An arginine sits near the middle of this site, on a helix of the target, and two different helices of the starting binder each offer it an acidic side chain. More arginines surround it, with a few tyrosines and a histidine nearby. The target is a GIY-YIG domain-containing protein from Actinomycetes, possibly one domain of a longer chain; the family is best known for its nucleases. The binder is a 63-residue minibinder.

Target sequence: MDEARYDVLAAALPVPLLEHRAVCVPLTECTGDDTKVVYVAVTTGGYACYVGQARRGADARGAASRRIGAHRYEPSKAAEWAGYWVLPLPGATRKEVVDDCERTVAAILGVPLRNRRWRSAQRRLYHT

Starting design: SLKEKLEKLKEKYADNPEDAFEDFLEIIAKEGYYDENIEDFVDENIDTLDGLDEAVDKVLKNQ

Predicted complex (target, then binder):
């Protein structure tokens, strides 16, 4: 993941992103108060290793950083993940459109969708 | 206890269960029960109190 790759992702989505910065955020830091996002976790080398969404940001941490915080309770993620990138979606974006955005990002990056990673095929990927 | 935390969560969000989603994930993640299959179930069902209640039951059955 880098700025050019981020711009490819942003251009591929069916909705315009809110005000955003194409930067990798350290795993422990917040990126704002966005309520709906697609996020991309990366390893130390900047390789995308997890794509997810969050639709219910409701406090000062924002949706992405709050969800990343939950992931960090898993020791393997806390050890492997170095940072994350955020694609902030309009607050009115419907669930099925957020799902489509997540799928599009995962497909472009070649990362399995988070909700299918438990399946046996998923164990042969980054997070098994 | 995880059961006590989850029962209090249901009470806190009885009128607006969909707002419980991130709190639910944080509670179960801290206790070591975060699971993308549970997340997917809750994401699809938390619009109702019955859906939140079922999500709590799924987690507690896996203790």
């Amino acid at each position: 993941m880098d700025e050019a790759r981020y711009d490819v992702l942003a251009a591929a989505l069916p909705v315009p992103l809110l005000e955003h910065r194409a930067v990798c955020v350290p795993l422990t830091e917040c990126t704002g108060d966005d309520t709906k996002v697609v996020y991309v976790a990366v390893t130390t080398g900047g390789y995308a290793c997890y794509v997810g969404q969050a639709r219910r940001g409701a406090d000062a941490r924002g949706a992405a950083s709050r969800r990343i915080g939950a992931h960090r309770y898993e020791p393997s993620k806390a050890a492997e993940w170095a940072g994350y990138w955020v694609l902030p979606l309009p607050g009115a974006t419907r669930k099925e459109v957020v799902d489509d955005c997540e799928r599009t990002v995962a497909a472009i990056l070649g990362v399995p969708l988070r909700n299918r990673r438990w399946r046996s095929a998923q164990r042969r990927l980054y997070h098994t | 206890s995880l059961k006590e935390k989850l029962e209090k969560l249901k009470e806190k969000y009885a009128d607006n269960p969909e707002d419980a989603f991130e709190d639910f994930l944080e509670i179960i993640a801290k206790e070591g029960y975060y699971d993308e299959n549970i997340e997917d179930f809750v994401d699809e069902n938390i619009d109702t109190l019955d859906g939140l209640d079922e999500a709590v039951d799924k987690v507690l059955k896996n203790q």

The central arginine is target R67, paired with binder E22 on helix 2 and E39 on helix 3. Around it, helix 2 also places D23 and E26 against R66, and A29 and K30 against Y73. The loop residue Y34 meets H71, while helix 3 sets E36 beside Y50 and D43 beside R55 and R56. Every structure and every outcome below is computed: no binder here has been made or assayed, and whether any of them binds is unknown.

## I27L + K30R

This candidate changes two helix 2 residues, I27L and K30R, and its predicted affinity is about the same, so the working design stays as it is. Neither I27 nor L27 has a steady target contact. K30 lies against target Y73, and R30 does likewise. Keeping the positive charge and the same neighbor probably explains the small effect, although the pose shifts and some helix 3 contacts change partners.

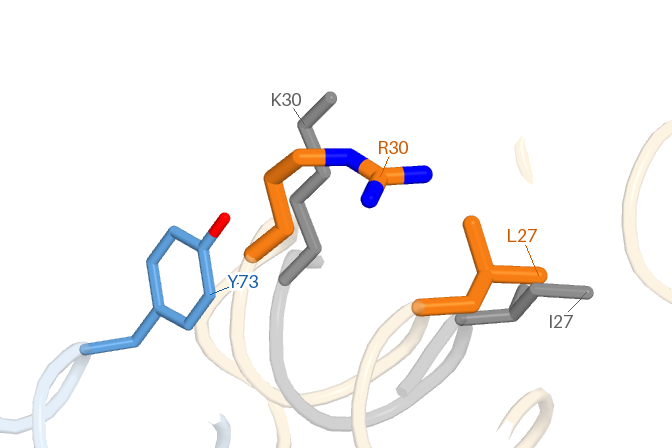
Replacement K30R, with I27L, beside target Y73; the old side chains are gray, the new ones orange and the target's residues blue. Here and below, any dashes link polar atoms that lie close in one sampled model; the discussion ignores those that don't recur across predictions.

## E18K + E22K

Two acids on helix 2 become lysines here, E18K and E22K, and predicted affinity is lower; neither is kept. In the working design E18 makes only slight contact with target R56, whereas E22 lies against R66 and forms a salt bridge with R67. The model gives no reliable placement for the candidate, so its new contacts cannot be read. Positive side chains facing arginines would be expected to repel them, but the pair does not show which lysine matters more.

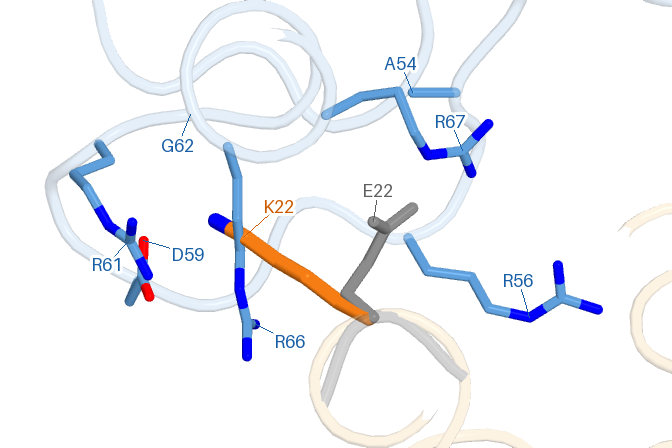
Replacement E22K near target R56, R66 and R67, with the variant laid onto the earlier design's pose.

## A29I + D47W

A29I on helix 2 and D47W in a loop are together predicted to impair binding severely, and the working design is unchanged. A29 is a small residue resting on target A70 and Y73; D47 has no steady contact. The interface is not confidently modelled after the change. Isoleucine may be too bulky for the space alanine fills, but the tryptophan arrives with it, and the two effects cannot be separated.

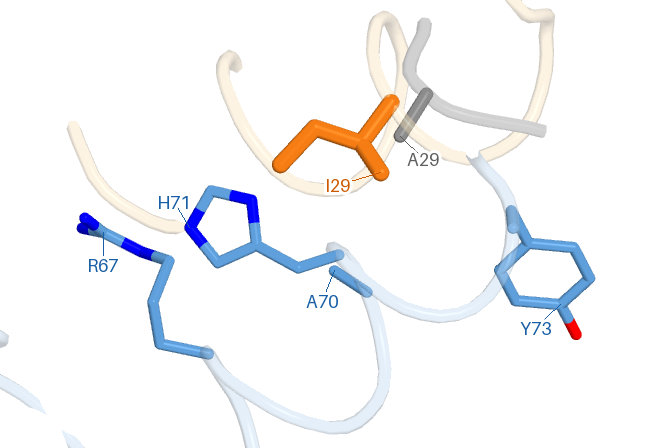
Replacement A29I near target R67, A70, H71 and Y73.

## L25F + E36R

With L25F on helix 2 and E36R on helix 3, predicted affinity barely moves, and neither replacement is carried forward. F25 still lies against target R67, as L25 does. E36 hydrogen-bonds to Y50 and touches R114 and N115; R36 keeps only R114 and comes close to the like charge of R119. In the shifted pose, E39 gains a hydrogen bond to Y50, which may offset what position 36 gives up.

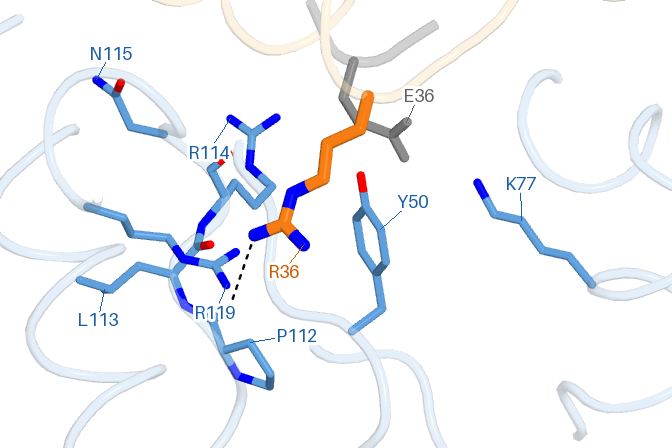
Replacement E36R among target Y50, R114, N115 and R119.

## D23E + E44D

D23E on helix 2 and E44D on helix 3 swap one acid for another, and the pair is predicted to improve binding. Both enter the working design. D23 has a salt bridge with target R66, which E23 only grazes. E44 hardly meets K95, while D44 forms a salt bridge with R117 and its backbone hydrogen-bonds to K95. The pose shifts, and E18 now pairs with R55. These added acid-to-arginine contacts plausibly outweigh the loss at position 23, though the pair leaves the credit shared.

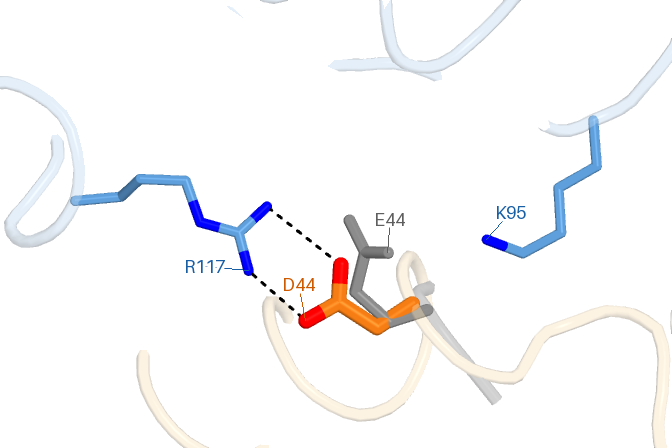
Replacement E44D beside target K95 and R117, with the old binder laid onto the new pose.

## E36K + I46V

This candidate combines E36K on helix 3 with I46V in the loop after it, and its predicted affinity is far lower; the working design stands. There, E36 now lies against target N115 and R116, and I46 against R55. No dependable pose emerges for K36 or V46. Lysine brings positive charge toward R116, but charge alone is not a full account, since E36R, in an earlier setting and with a different partner, made little difference.

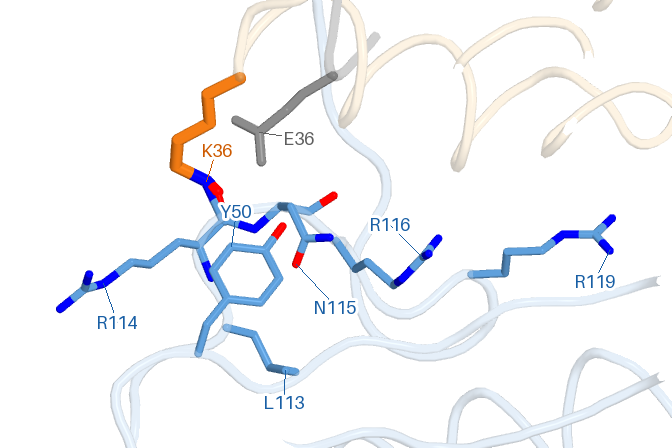
Replacement E36K among target Y50, R114, N115 and R116.

## E22D + E36M

E22D on helix 2 and E36M on helix 3 are together predicted to impair binding strongly, so neither is retained. E22 is well engaged: its side chain hydrogen-bonds to the backbone of target R55, it touches R56 and R66, and it forms a salt bridge with R67. E36 touches N115 and R116. The new contacts are not resolved. Aspartate keeps the charge but is shorter, so it may reach these partners less well; methionine's share remains unknown.

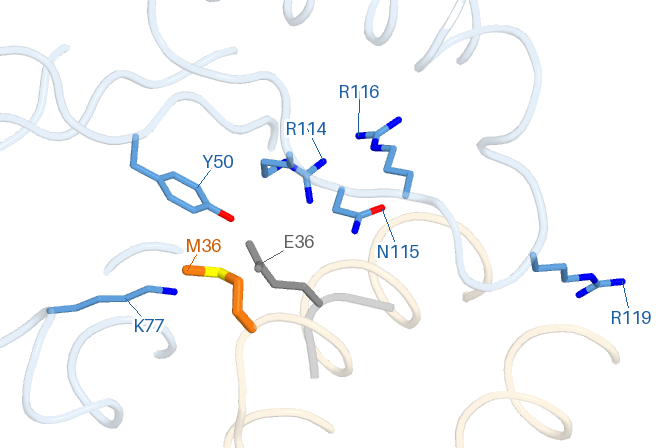
Replacement E36M among target Y50, K77, N115 and R116.

## E36I + E39K

Both replacements fall on helix 3, E36I and E39K, and predicted affinity drops sharply; the working design does not change. E39 hydrogen-bonds to target Y39, Y50 and H71 and forms a salt bridge with R67, while E36 lies against N115 and R116. The candidate has no trustworthy pose. Reversing the charge opposite R67 is a likely contributor, but E36I is present too.

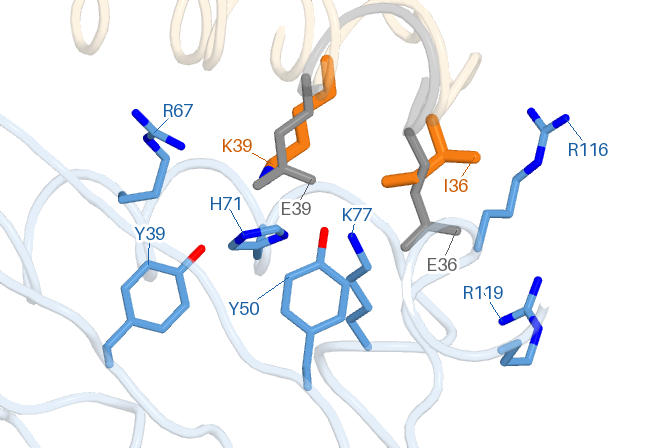
Replacements E39K and E36I near target Y39, Y50, R67 and H71, with the variant laid onto the earlier design's pose.

## Y34H + E39K

Here E39K is paired with Y34H, in the loop between helices 2 and 3, and again binding is predicted to be much weaker. Neither replacement is kept. Y34 rests on target H71, and E39 has the same polar network around R67 as before. How H34 and K39 would sit is not resolved. The expected repulsion between K39 and R67 fits this result as well, while the effect of histidine stays open.

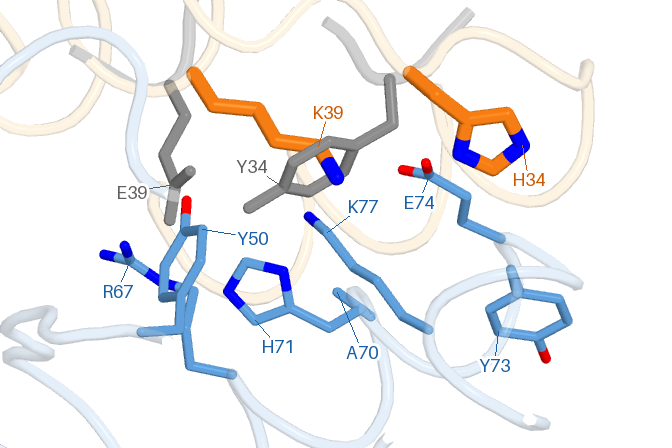
Replacements E39K and Y34H near target Y50, R67, A70 and H71, with the variant laid onto the earlier design's pose.

## D19L + E26G

Two more helix 2 acids are replaced, D19L and E26G, and predicted affinity is lower, leaving the working design in place. D19 forms a salt bridge with target R56, and E26 forms salt bridges with R61 and R66. Neither leucine nor glycine can supply that charge, which probably explains the loss. The candidate's own contacts are too uncertain to describe.

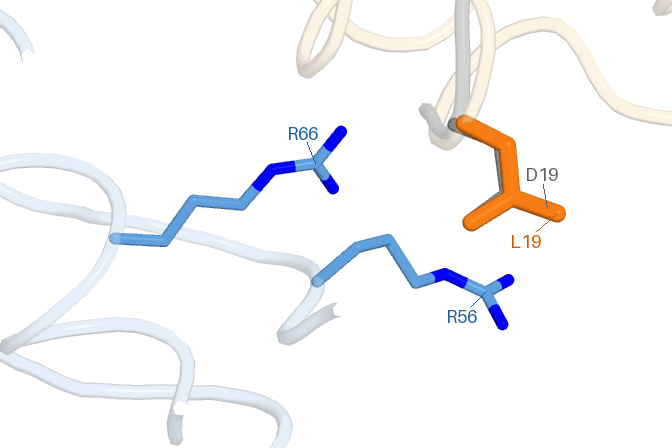
Replacement D19L near target R56 and R66, with the variant laid onto the earlier design's pose.

## E36D

E36D stands alone in this candidate, and predicted affinity is about the same; E36 stays in the working design. The shorter acid leaves target N115 and R116, hydrogen-bonds to Y50 and forms a salt bridge with K77. Y34 also gains a hydrogen bond to H71. One set of contacts seems to be traded for another of similar worth.

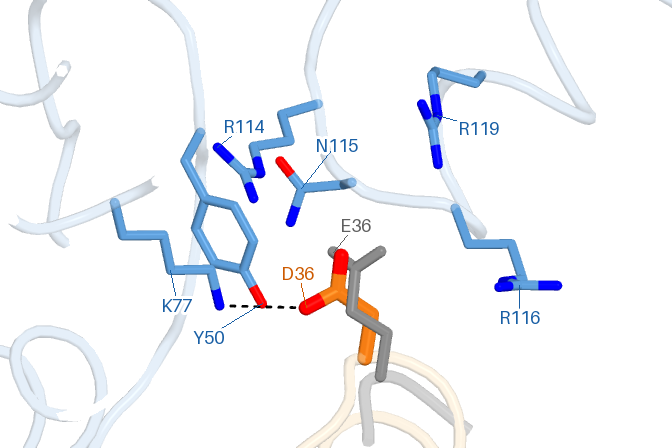
Replacement E36D among target Y50, K77, N115 and R116.

## E18T

The single replacement E18T, near the start of helix 2, leaves predicted affinity nearly level and is not adopted. E18 forms salt bridges with target R55 and R56; T18 still touches both but has no charge to pair with them. Elsewhere, E39 and D40 gain salt bridges with R114, which may make up for the loss.

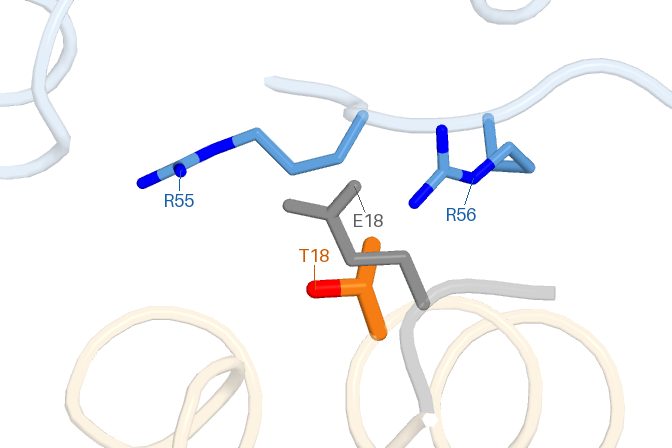
Replacement E18T beside target R55 and R56.

## L25E + E26K

Neighboring helix 2 residues change together, L25E and E26K, and the candidate is predicted to bind far more weakly. The working design keeps L25, which lies against target R67, and E26, which forms salt bridges with R61 and R66. No clear pose follows the change. K26 would set positive charge against those two arginines, a plausible cause, but the part played by E25 is not isolated.

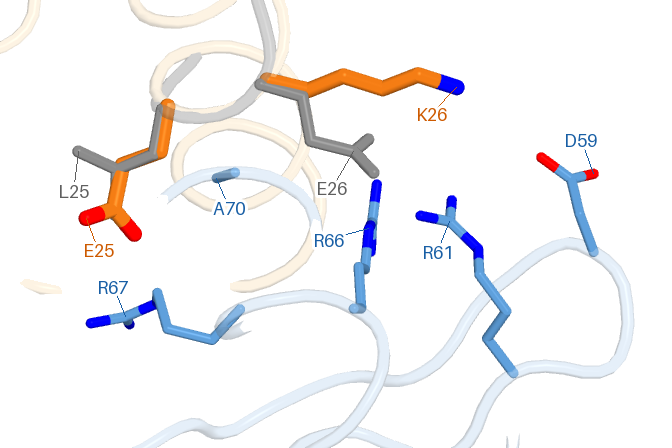
Replacements E26K and L25E near target R61, R66 and R67, with the variant laid onto the earlier design's pose.

## Y34F

Y34F, a lone replacement in the loop between helices 2 and 3, is predicted to improve binding, and F34 joins the working design. Y34 rests on target H71; F34 rests on both H71 and A70. Losing the hydroxyl makes the ring less polar, which may suit the alanine. E39 also gains a salt bridge with R114, and D43 no longer sits near the like charge of E102.

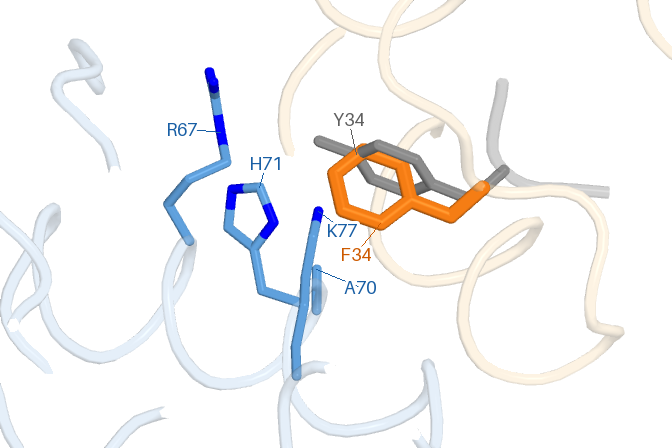
Replacement Y34F beside target R67, A70 and H71.

## D44W + N45Q

On helix 3, D44W and N45Q together give lower predicted affinity, and both are left out. The backbone at position 44 keeps its hydrogen bond to target K95, and W44 adds contact with K95, D99, W118 and Q122. Q45, like N45, hardly meets K95. Yet the pose shifts, and E18 loses its salt bridges with R55 and R56. The large tryptophan may displace the binder, costing more than it adds.

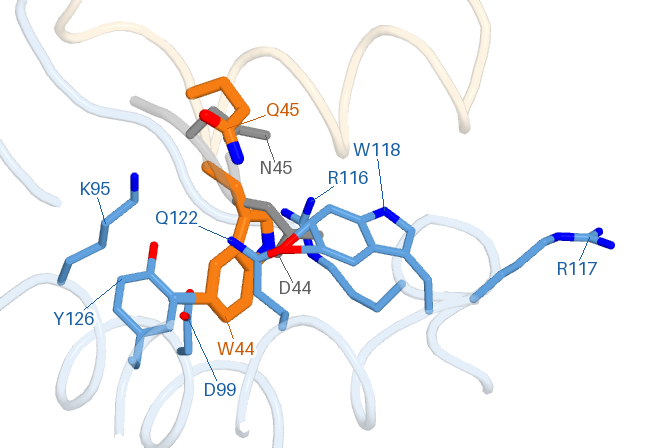
Replacements D44W and N45Q near target K95, D99, W118 and Q122.

## A14P + N16D

A14P and N16D both lie in the loop before helix 2, and predicted affinity is higher with them, so both enter the working design. Neither A14 nor P14 has a steady target contact. N16 has none either, but D16 forms a salt bridge with target R56. That added charge pairing is a reasonable explanation, although no contact reveals what the proline does.

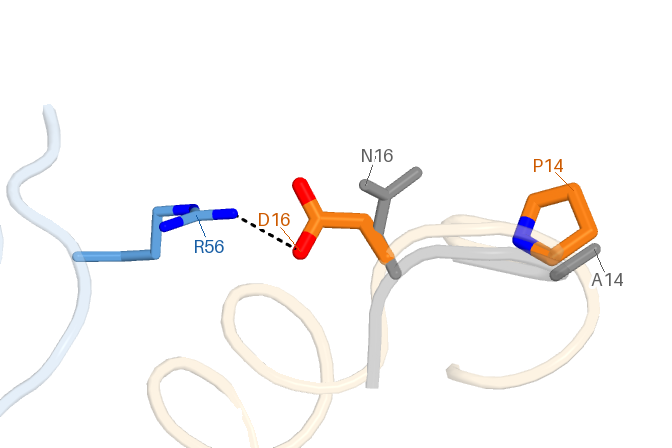
Replacements N16D and A14P near target R56.

## The final design

The last working design is the best overall, with predicted affinity far higher than the start. It carries D23E, E44D, Y34F, A14P and N16D.

Final design: SLKEKLEKLKEKYPDDPEDAFEEFLEIIAKEGYFDENIEDFVDDNIDTLDGLDEAVDKVLKNQ

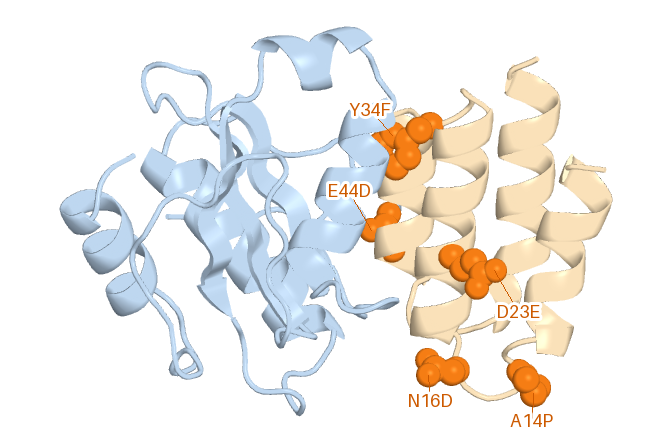
The whole final complex, with the target pale blue, the binder pale orange and the side chains that differ from the start shown as orange spheres.

## What this target wants from a binder

The predictions favor an acidic binder face against the target's arginines. On helix 2, E22 and E26 serve R66 and R67, while D16, D19 and E18 gather around R55 and R56. On helix 3, E39 joins R67 to the nearby tyrosines and H71. Lysine at 18 and 22, 26 or 39 accompanies a predicted loss every time, though always in a pair. E18 is less critical than its contacts suggest, since threonine alone changes little.

Between these charges, the surface favors fitted, less polar groups: phenylalanine at 34, small alanine at 29, and leucine at 25, where phenylalanine also seems tolerated. Position 36 accepts glutamate or aspartate; lysine, methionine and isoleucine appear only in losing pairs, and arginine's neutral result comes from an earlier setting. At 44, aspartate belongs to a favorable pair and tryptophan to an unfavorable one. The advice is to keep the acids, avoid reversing their charge, and be wary of bulk that could shift the pose.